User: The target is the HicB-like antitoxin of toxin-antitoxin system domain-containing protein from Cyanobacteriota.

Target sequence: MKLHYTIVMQWSNEDRCYLVHLPDFPTQQFHTHGDTYEEALNNAQEVLELLLQEYQEEGKPLPQPKPLEHPLKLA

Starting nanobody, numbered sequentially along its chain: EVQLVESGGGVVQPGRSLRLSCAASGFSFRTYYMHWVRQAPGKGLEWIGNILGDSGIYYNPSLKSLVTISRDDSTNTLYLQMNSLRAEDTAIYYCARGEGPFGLTFGTDGLAYWGKGTLVTVSS

The two are predicted to dock like this:
Amino acid sequence: MKLHYTIVMQWSNEDRCYLVHLPDFPTQQFHTHGDTYEEALNNAQEVLELLLQEYQEEGKPLPQPKPLEHPLKLA
Amino acid sequence: EVQLVESGGGVVQPGRSLRLSCAASGFSFRTYYMHWVRQAPGKGLEWIGNILGDSGIYYNPSLKSLVTISRDDSTNTLYLQMNSLRAEDTAIYYCARGEGPFGLTFGTDGLAYWGKGTLVTVSS
């Protein structure tokens, strides 16, 4: 089952690539990278799968994604 | 205990290819970025690149055309393929692991565990 985790991509001038952060997962500042948006997204999805496998193998509860709580449509 | 053991080094002629291996044990191999680093005689460390999973590979730009990093998570083994070797590729080649799981870093800073290295000598 795929949860709705946040993926953040930020360009790094020093490293000349996009760095990827997964804020729903504790600890690491950056988890992967890519030279293009598409590459960075593909790599982020692979890392998410690896992270989920690690949680399952260790028997740890999955981090719950923090969804957008404020609707864009207002009354 | 974290252990990293490099192998596959030796004397090779210029223009030949060589594949180095690094056998890893004592940690959850598939969750760590693994790195290759080399040190030519009398020179400083030169970071070659890192890898996590199948597609999270980053190469030192000056070496990108010369090497291929791969890994086999089922056998806890890291590989470095080198083609068209030159005398300047003579070095001790080290396998290294970062400090924490899933943590991306570039360069040699933050590499917590190192193997003993394997010597590659490119000589005519």
């Amino acid at each position: 089952m795929k949860l709705h985790y946040t993926i953040v991509m930020q360009w790094s001038n020093e490293d000349r690539c996009y760095l990827v952060h997964l804020p729903d997962f504790p600890t690491q500042q950056f988890h992967t990278h890519g030279d293009t948006y598409e590459e960075a997204l593909n790599n982020a999805q692979e890392v998410l799968e690896l992270l989920l496998q690690e949680y399952q193998e260790e028997g740890k509860p999955l981090p719950q994604p923090k969804p957008l709580e404020h609707p864009l449509k207002l009354a | 205990e974290v252990q990293l053991v490099e192998s596959g080094g030796g004397v090779v002629q210029p223009g030949r290819s060589l594949r180095l291996s690094c056998a890893a044990s004592g940690f959850s191999f598939r969750t760590y970025y693994m790195h290759w680093v080399r040190q030519a005689p009398g020179k400083g460390l030169e970071w070659i690149g890192n890898i996590l999973g199948d597609s999270g590979i980053y190469y030192n730009p000056s070496l990108k055309s010369l090497v291929t990093i791969s890994r086999d998570d089922s056998t806890n083994t890291l590989y470095l393929q080198m083609n068209s070797l030159r005398a300047e590729d003579t070095a001790i080649y080290y396998c290294a692991r970062g400090e924490g799981p899933f943590g991306l870093t570039f360069g040699t800073d933050g590499l917590a565990y190192w193997g003993k290295g394997t010597l590659v000598t490119v000589s005519s």

All structures and binding outcomes here are computed, and none is measured.

The binder's Leu104, in CDR3, makes a backbone hydrogen bond with target Phe30 and lies along Phe30 through His33. How does affinity compare after the swap p.Leu104Trp?

Reply: Predicted affinity is lower, and no reliable binding pose emerges. The indole may be too bulky to lie against this strand. The starting design remains the template, the best version so far, on which each step builds.

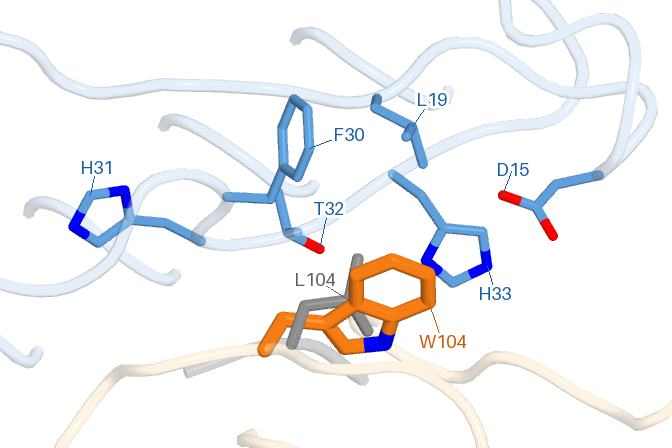
The swap p.Leu104Trp near target Phe30 through His33, with the old side chain gray, the new one orange and target residues blue. In every panel, a dashed line is a polar contact in that particular model; the description keeps to bonds found in a majority of the models.

User: Phe102 in CDR3 rests against Leu50, Leu51 and Glu54 of the target's helix. Is p.Phe102Tyr likely to make the binder stickier?

Reply: No, it is predicted to be less sticky, and its placement becomes uncertain. The added hydroxyl probably sits poorly beside the leucines, which offer it no hydrogen-bond partner.

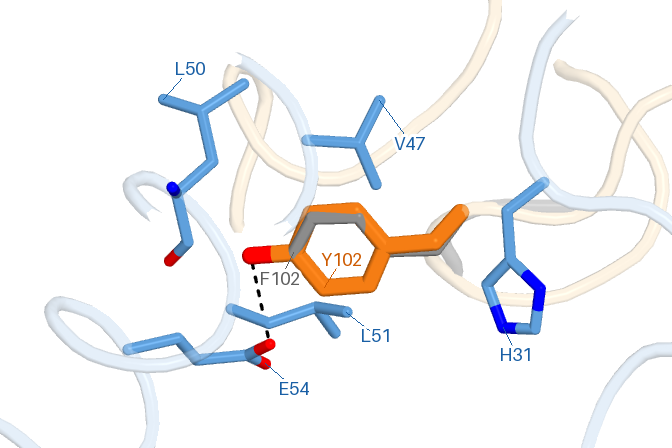
The swap p.Phe102Tyr beside target Leu50, Leu51 and Glu54.

User: How does p.Phe102Met look against that same patch?

Reply: Unremarkable, with predicted binding about unchanged. Methionine keeps those contacts and adds target Val47, though binder Arg30 and Thr31 lose contacts with target Glu54, and binder Ser55 loses its backbone bond to target Glu46. Nonpolar character seems to matter more than a ring. The template keeps phenylalanine.

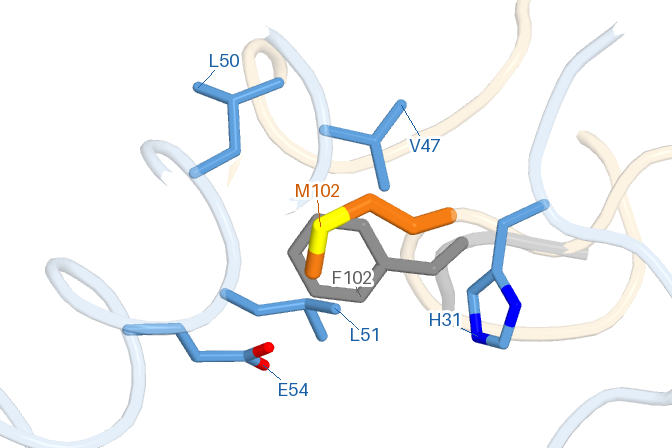
The swap p.Phe102Met beside target Val47, Leu50, Leu51 and Glu54.

User: Tyr33 in CDR1 leans on target His31 and hydrogen-bonds to its backbone and to Thr32. Imagine a version differing only by p.Tyr33Thr. How does its affinity compare?

Reply: It is predicted to be far lower, with no dependable pose. Threonine has a hydroxyl too, but probably cannot reach the strand or replace the ring's packing.

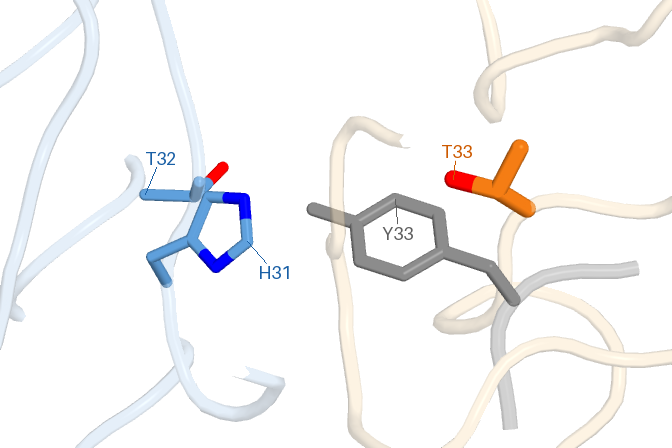
The swap p.Tyr33Thr with target His31 and Thr32.

User: Arg30 in CDR1 touches target Gln53 and forms salt bridges with Glu54 and Glu57. Is p.Arg30Asn likely to be stickier?

Reply: No, it is expected to be much less sticky, and the complex is no longer clearly defined. A short, neutral amide presumably cannot replace a long cation beside this acidic stretch of helix.

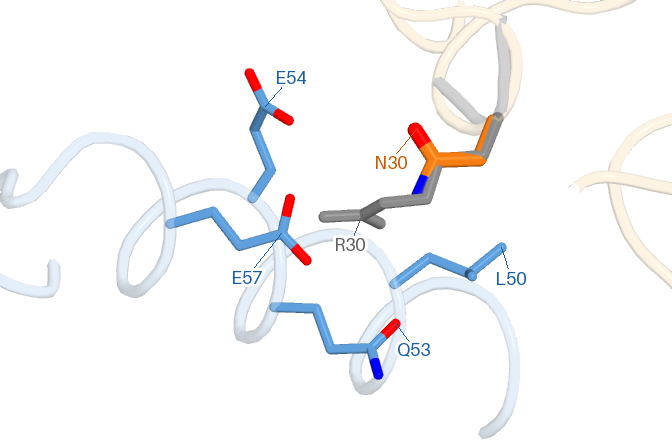
The swap p.Arg30Asn, laid onto the template's pose, near target Gln53, Glu54 and Glu57.

User: Ile57 in CDR2 only grazes target His33. How does p.Ile57Val look?

Reply: Predicted binding is about the same. Valine brushes the same histidine, so the missing carbon seems to contribute little. The template stays.

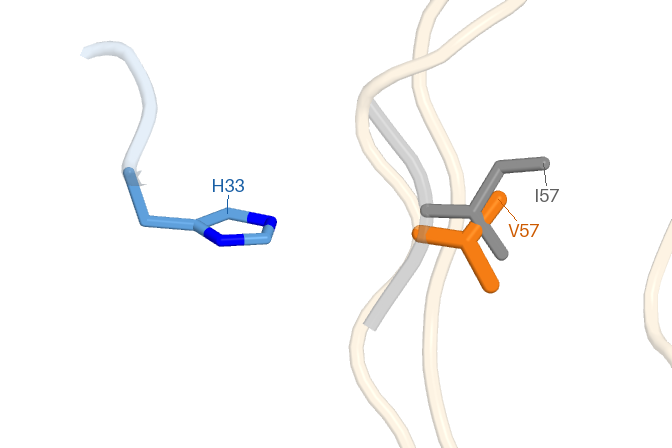
The swap p.Ile57Val near target His33.

User: Leu52 in CDR2 sits against target Leu50. How does affinity compare with p.Leu52Thr?

Reply: Computed affinity is far lower, and no convincing pose appears. The smaller, more polar threonine probably gives up a useful hydrophobic contact.

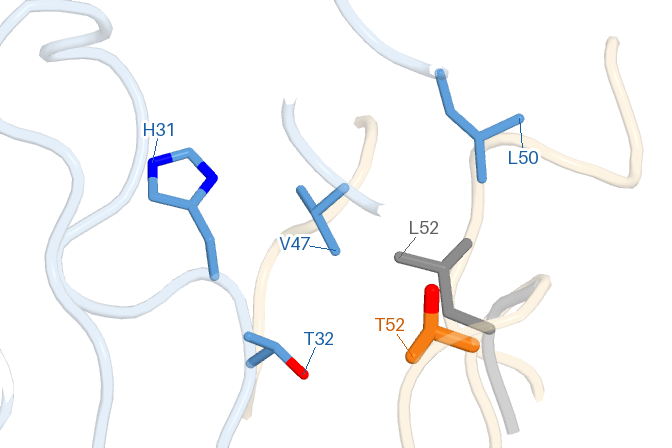
The swap p.Leu52Thr among target His31, Thr32, Val47 and Leu50.

User: Thr105 in CDR3 has no consistent contact with the target. Is p.Thr105Ser likely to make the binder stickier?

Reply: No, the prediction is roughly unchanged. Serine finds no lasting partner either, suggesting that the methyl group matters little. The template keeps threonine.

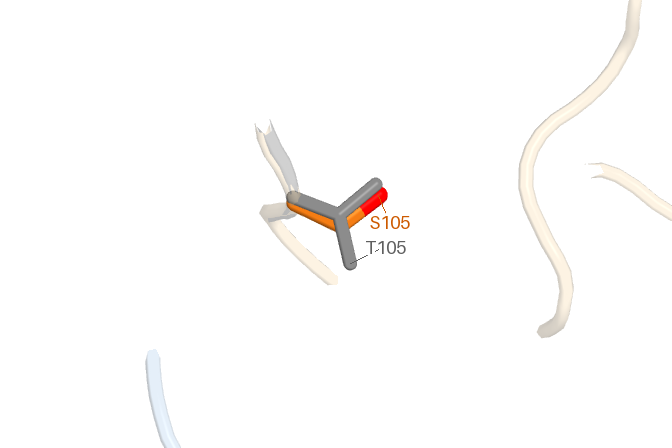
The swap p.Thr105Ser, with no target residue close enough to draw.

User: Thr31 in CDR1 nestles against target Glu54. How does p.Thr31His look for binding?

Reply: Poor: predicted binding deteriorates sharply, and the binder cannot be placed with confidence. The imidazole may need more room than the helix leaves here.

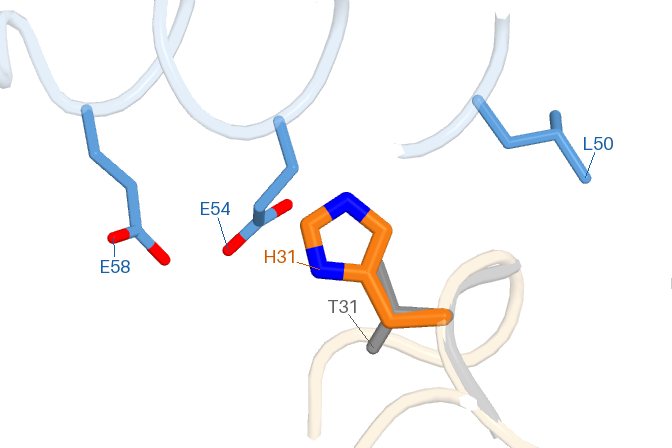
The swap p.Thr31His, laid onto the template's pose, near target Leu50, Glu54 and Glu58.

User: Ser55 in CDR2 hydrogen-bonds to target Asn43 and Glu46, and its backbone also bonds to Glu46. Imagine p.Ser55Tyr as the only change. How does affinity compare?

Reply: It is modelled as far lower, without a trustworthy pose. Tyrosine carries its hydroxyl on a large ring, probably overshooting the partners that serine meets at close range.

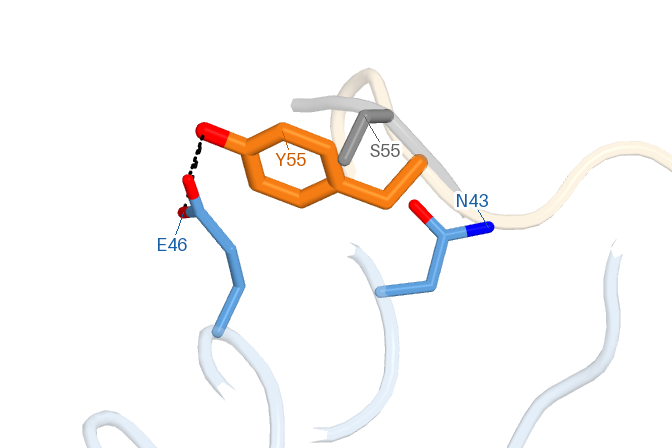
The swap p.Ser55Tyr beside target Asn43 and Glu46.

User: Is p.Ser55Glu, facing those same partners, likely to be stickier than the template?

Reply: No, it is predicted to be much less sticky, again with an uncertain pose. Glutamate is also larger than serine, cannot donate the same hydrogen bonds, and likely repels target Glu46.

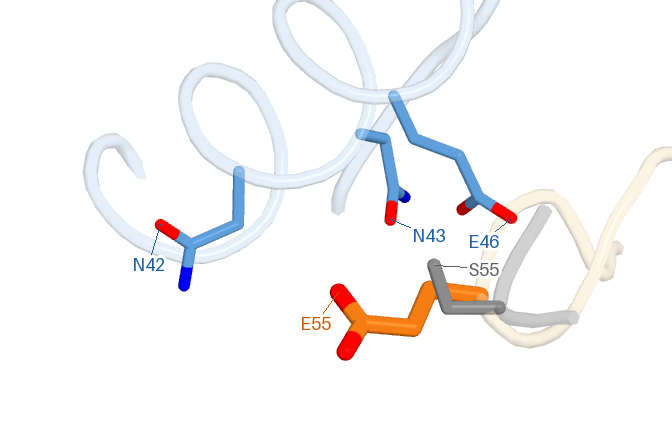
The swap p.Ser55Glu beside target Asn42, Asn43 and Glu46.

User: Back at binder Arg30, with its salt bridges to target Glu54 and Glu57, how does p.Arg30Trp look?

Reply: Poor, with a large drop in predicted binding and no settled pose. Neither a small nor a large neutral residue replaces arginine, which points to its charge as the useful feature.

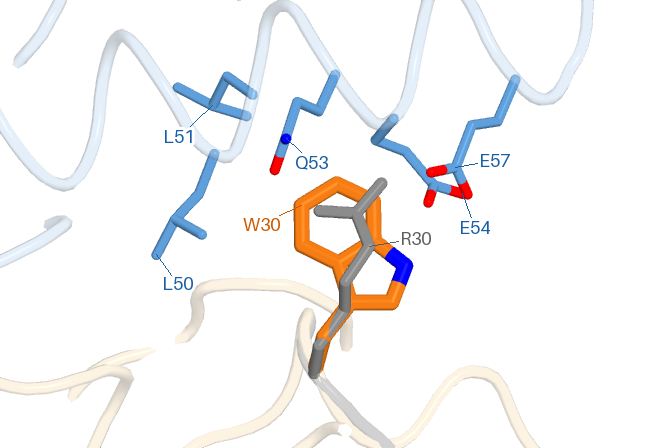
The swap p.Arg30Trp, laid onto the template's pose, near target Gln53, Glu54 and Glu57.

User: Asp54 in CDR2 bonds through its backbone to target Glu46, with the two carboxylates close together. How does affinity compare after p.Asp54Ser?

Reply: Predicted affinity is higher. Serine keeps the backbone bond and adds a side-chain hydrogen bond to target Glu46, although binder Arg30 loses its salt bridge with target Glu54. Trading repulsion for a hydrogen bond likely explains the gain. This version becomes the template.

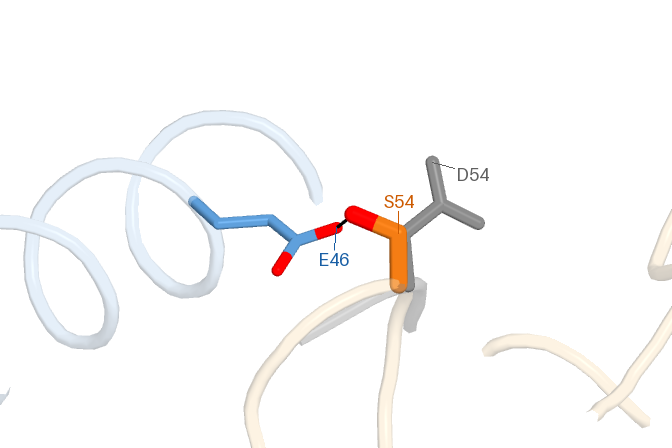
The swap p.Asp54Ser beside target Glu46.

User: In CDR3, Pro101 skims target Gln28, while Gly103 skims target Gln28 and Phe30. Is p.Pro101Gln/p.Gly103Val likely to make the binder stickier?

Reply: Yes, it is predicted to be stickier. Binder Gln101 lightly meets target Glu54 and Glu58, and Val103 settles against target Gln29. Binder Arg30 regains its lost salt bridge, and Phe102 gains a backbone hydrogen bond to target His31. The loop may seat better, but neither swap can be credited alone. Both enter the template.

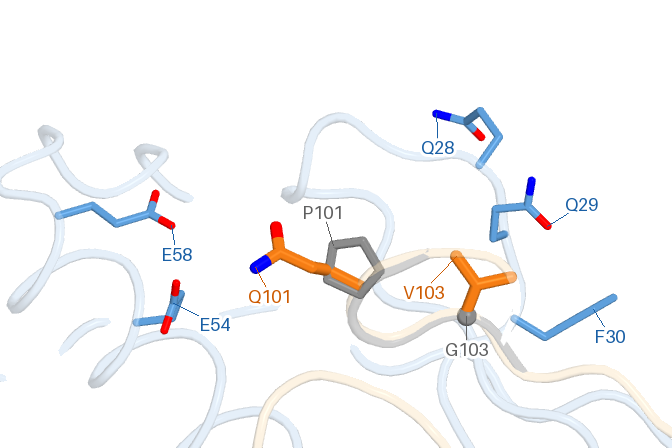
The swaps p.Pro101Gln/p.Gly103Val with target Gln28, Gln29, Phe30, Glu54 and Glu58.

User: In this template, binder Leu52 only brushes target His31, Glu46, Val47 and Leu50. How does p.Leu52Asn look?

Reply: Poor: computed binding falls steeply, even though asparagine hydrogen-bonds to target Thr32 and His33. As with threonine, a smaller polar group seems a bad substitute for nonpolar filling between strand and helix.

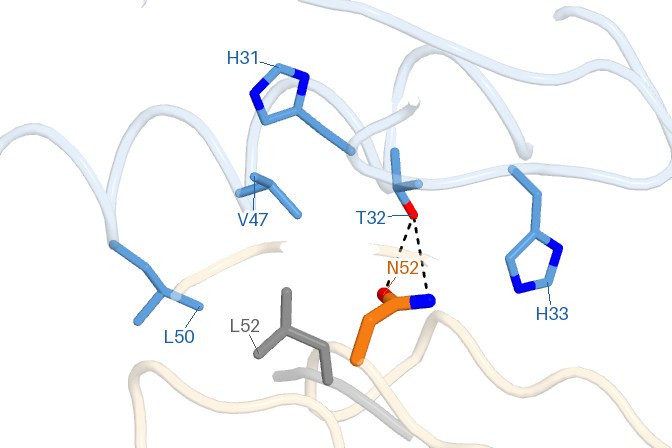
The swap p.Leu52Asn among target His31, Thr32, His33, Val47 and Leu50.

User: Binder Ile57 grazes target His33, and binder Val103 rests on target Gln29. Imagine p.Ile57Asn/p.Val103Tyr. How does affinity compare?

Reply: It is predicted to be lower than the template's. Each new residue keeps its predecessor's contact, so the contacts do not explain the loss, and neither swap can be singled out. Both are dropped.

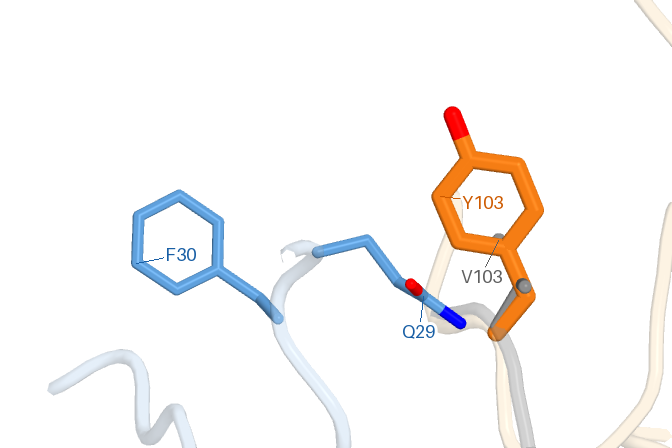
The swap p.Val103Tyr beside target Gln29 and Phe30.

User: Gly53 in CDR2 makes only glancing contact with target Glu46 and Leu50. Is p.Gly53His likely to be stickier?

Reply: No, it is expected to be less sticky. Histidine presses against target Asn43, Glu46 and Leu50 and hydrogen-bonds to Glu46, while binder Ser55 gains a backbone bond to target Asn43. However, binder Ser54 loses its backbone bond to target Glu46, and Arg30 comes off target Gln53. The added bulk may shift the loop.

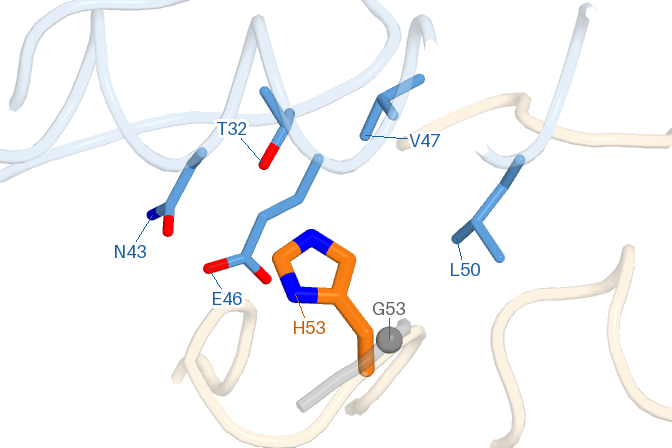
The swap p.Gly53His near target Asn43, Glu46 and Leu50.

User: Gly56 in CDR2 lies just within reach of target Thr32, His33, Asn43 and Glu46. How does p.Gly56Ser look?

Reply: Promising: predicted binding improves. Serine hydrogen-bonds to target Thr32, probably tying the loop to the strand with little added bulk. This swap joins the template.

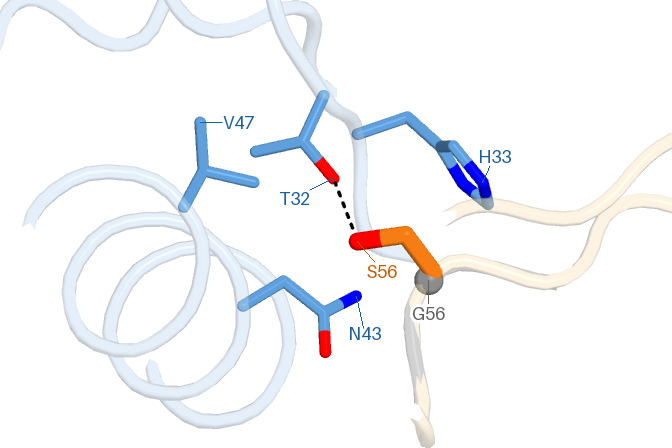
The swap p.Gly56Ser among target Thr32, His33, Asn43 and Val47.

User: Binder Gly53 still skims target Glu46 and Leu50. How does affinity compare with p.Gly53Lys?

Reply: Predicted affinity is far lower. Lysine lies against target Leu50 without forming a salt bridge, and binder Ser54 and Ser55 both lose their backbone bonds to target Glu46. As with histidine, a large side chain seems to disturb the loop's fit. Glycine stays.

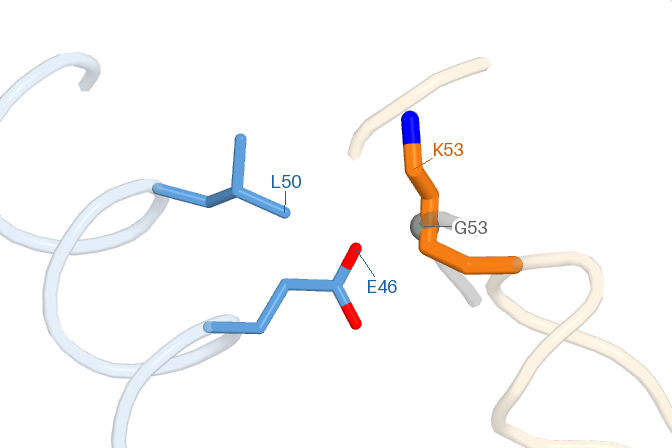
The swap p.Gly53Lys beside target Glu46 and Leu50.

User: Which design ranks best overall, and what does this target want from a binder?

Reply: The best carries p.Asp54Ser/p.Gly56Ser/p.Pro101Gln/p.Gly103Val. Its predicted binding is far better than the starting design's, and its interface is modelled with confidence.

Its sequence is: EVQLVESGGGVVQPGRSLRLSCAASGFSFRTYYMHWVRQAPGKGLEWIGNILGSSSIYYNPSLKSLVTISRDDSTNTLYLQMNSLRAEDTAIYYCARGEGQFVLTFGTDGLAYWGKGTLVTVSS

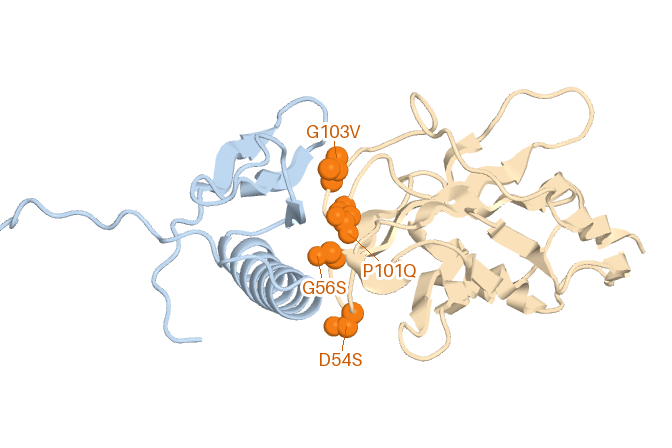
The whole final complex, with the target pale blue, the binder pale orange and side chains that differ from the start as orange spheres.

Along the target's helix, the predictions favor a positive charge at binder position 30, where arginine pairs with target Glu54 and Glu57, and a compact threonine at 31. The patch around target Leu50 and Leu51 suits nonpolar partners: leucine at binder position 52, and phenylalanine or methionine at 102.

Near target Asn43, Glu46 and Thr32, they favor small CDR2 residues, with glycine at 53 and hydrogen-bonding serines at 54, 55 and 56. Binder Tyr33 and Leu104 hold the target's stretch from Phe30 to His33. Binder Gln101 and Val103 are favored as a pair, the first hydrogen-bonding to target Glu54 in the final model and the second resting on target Gln29. Binder Tyr58 and Phe106 cover the area around target Asp15, though no step tests them.

The predictions argue against acidic residues facing target Glu46, bulky replacements at binder positions 31, 53, 55 and 104, added polarity at 52 or 102, and losing the charge of Arg30 or the reach of Tyr33. Extra contacts appear to help only when they preserve the fit already there.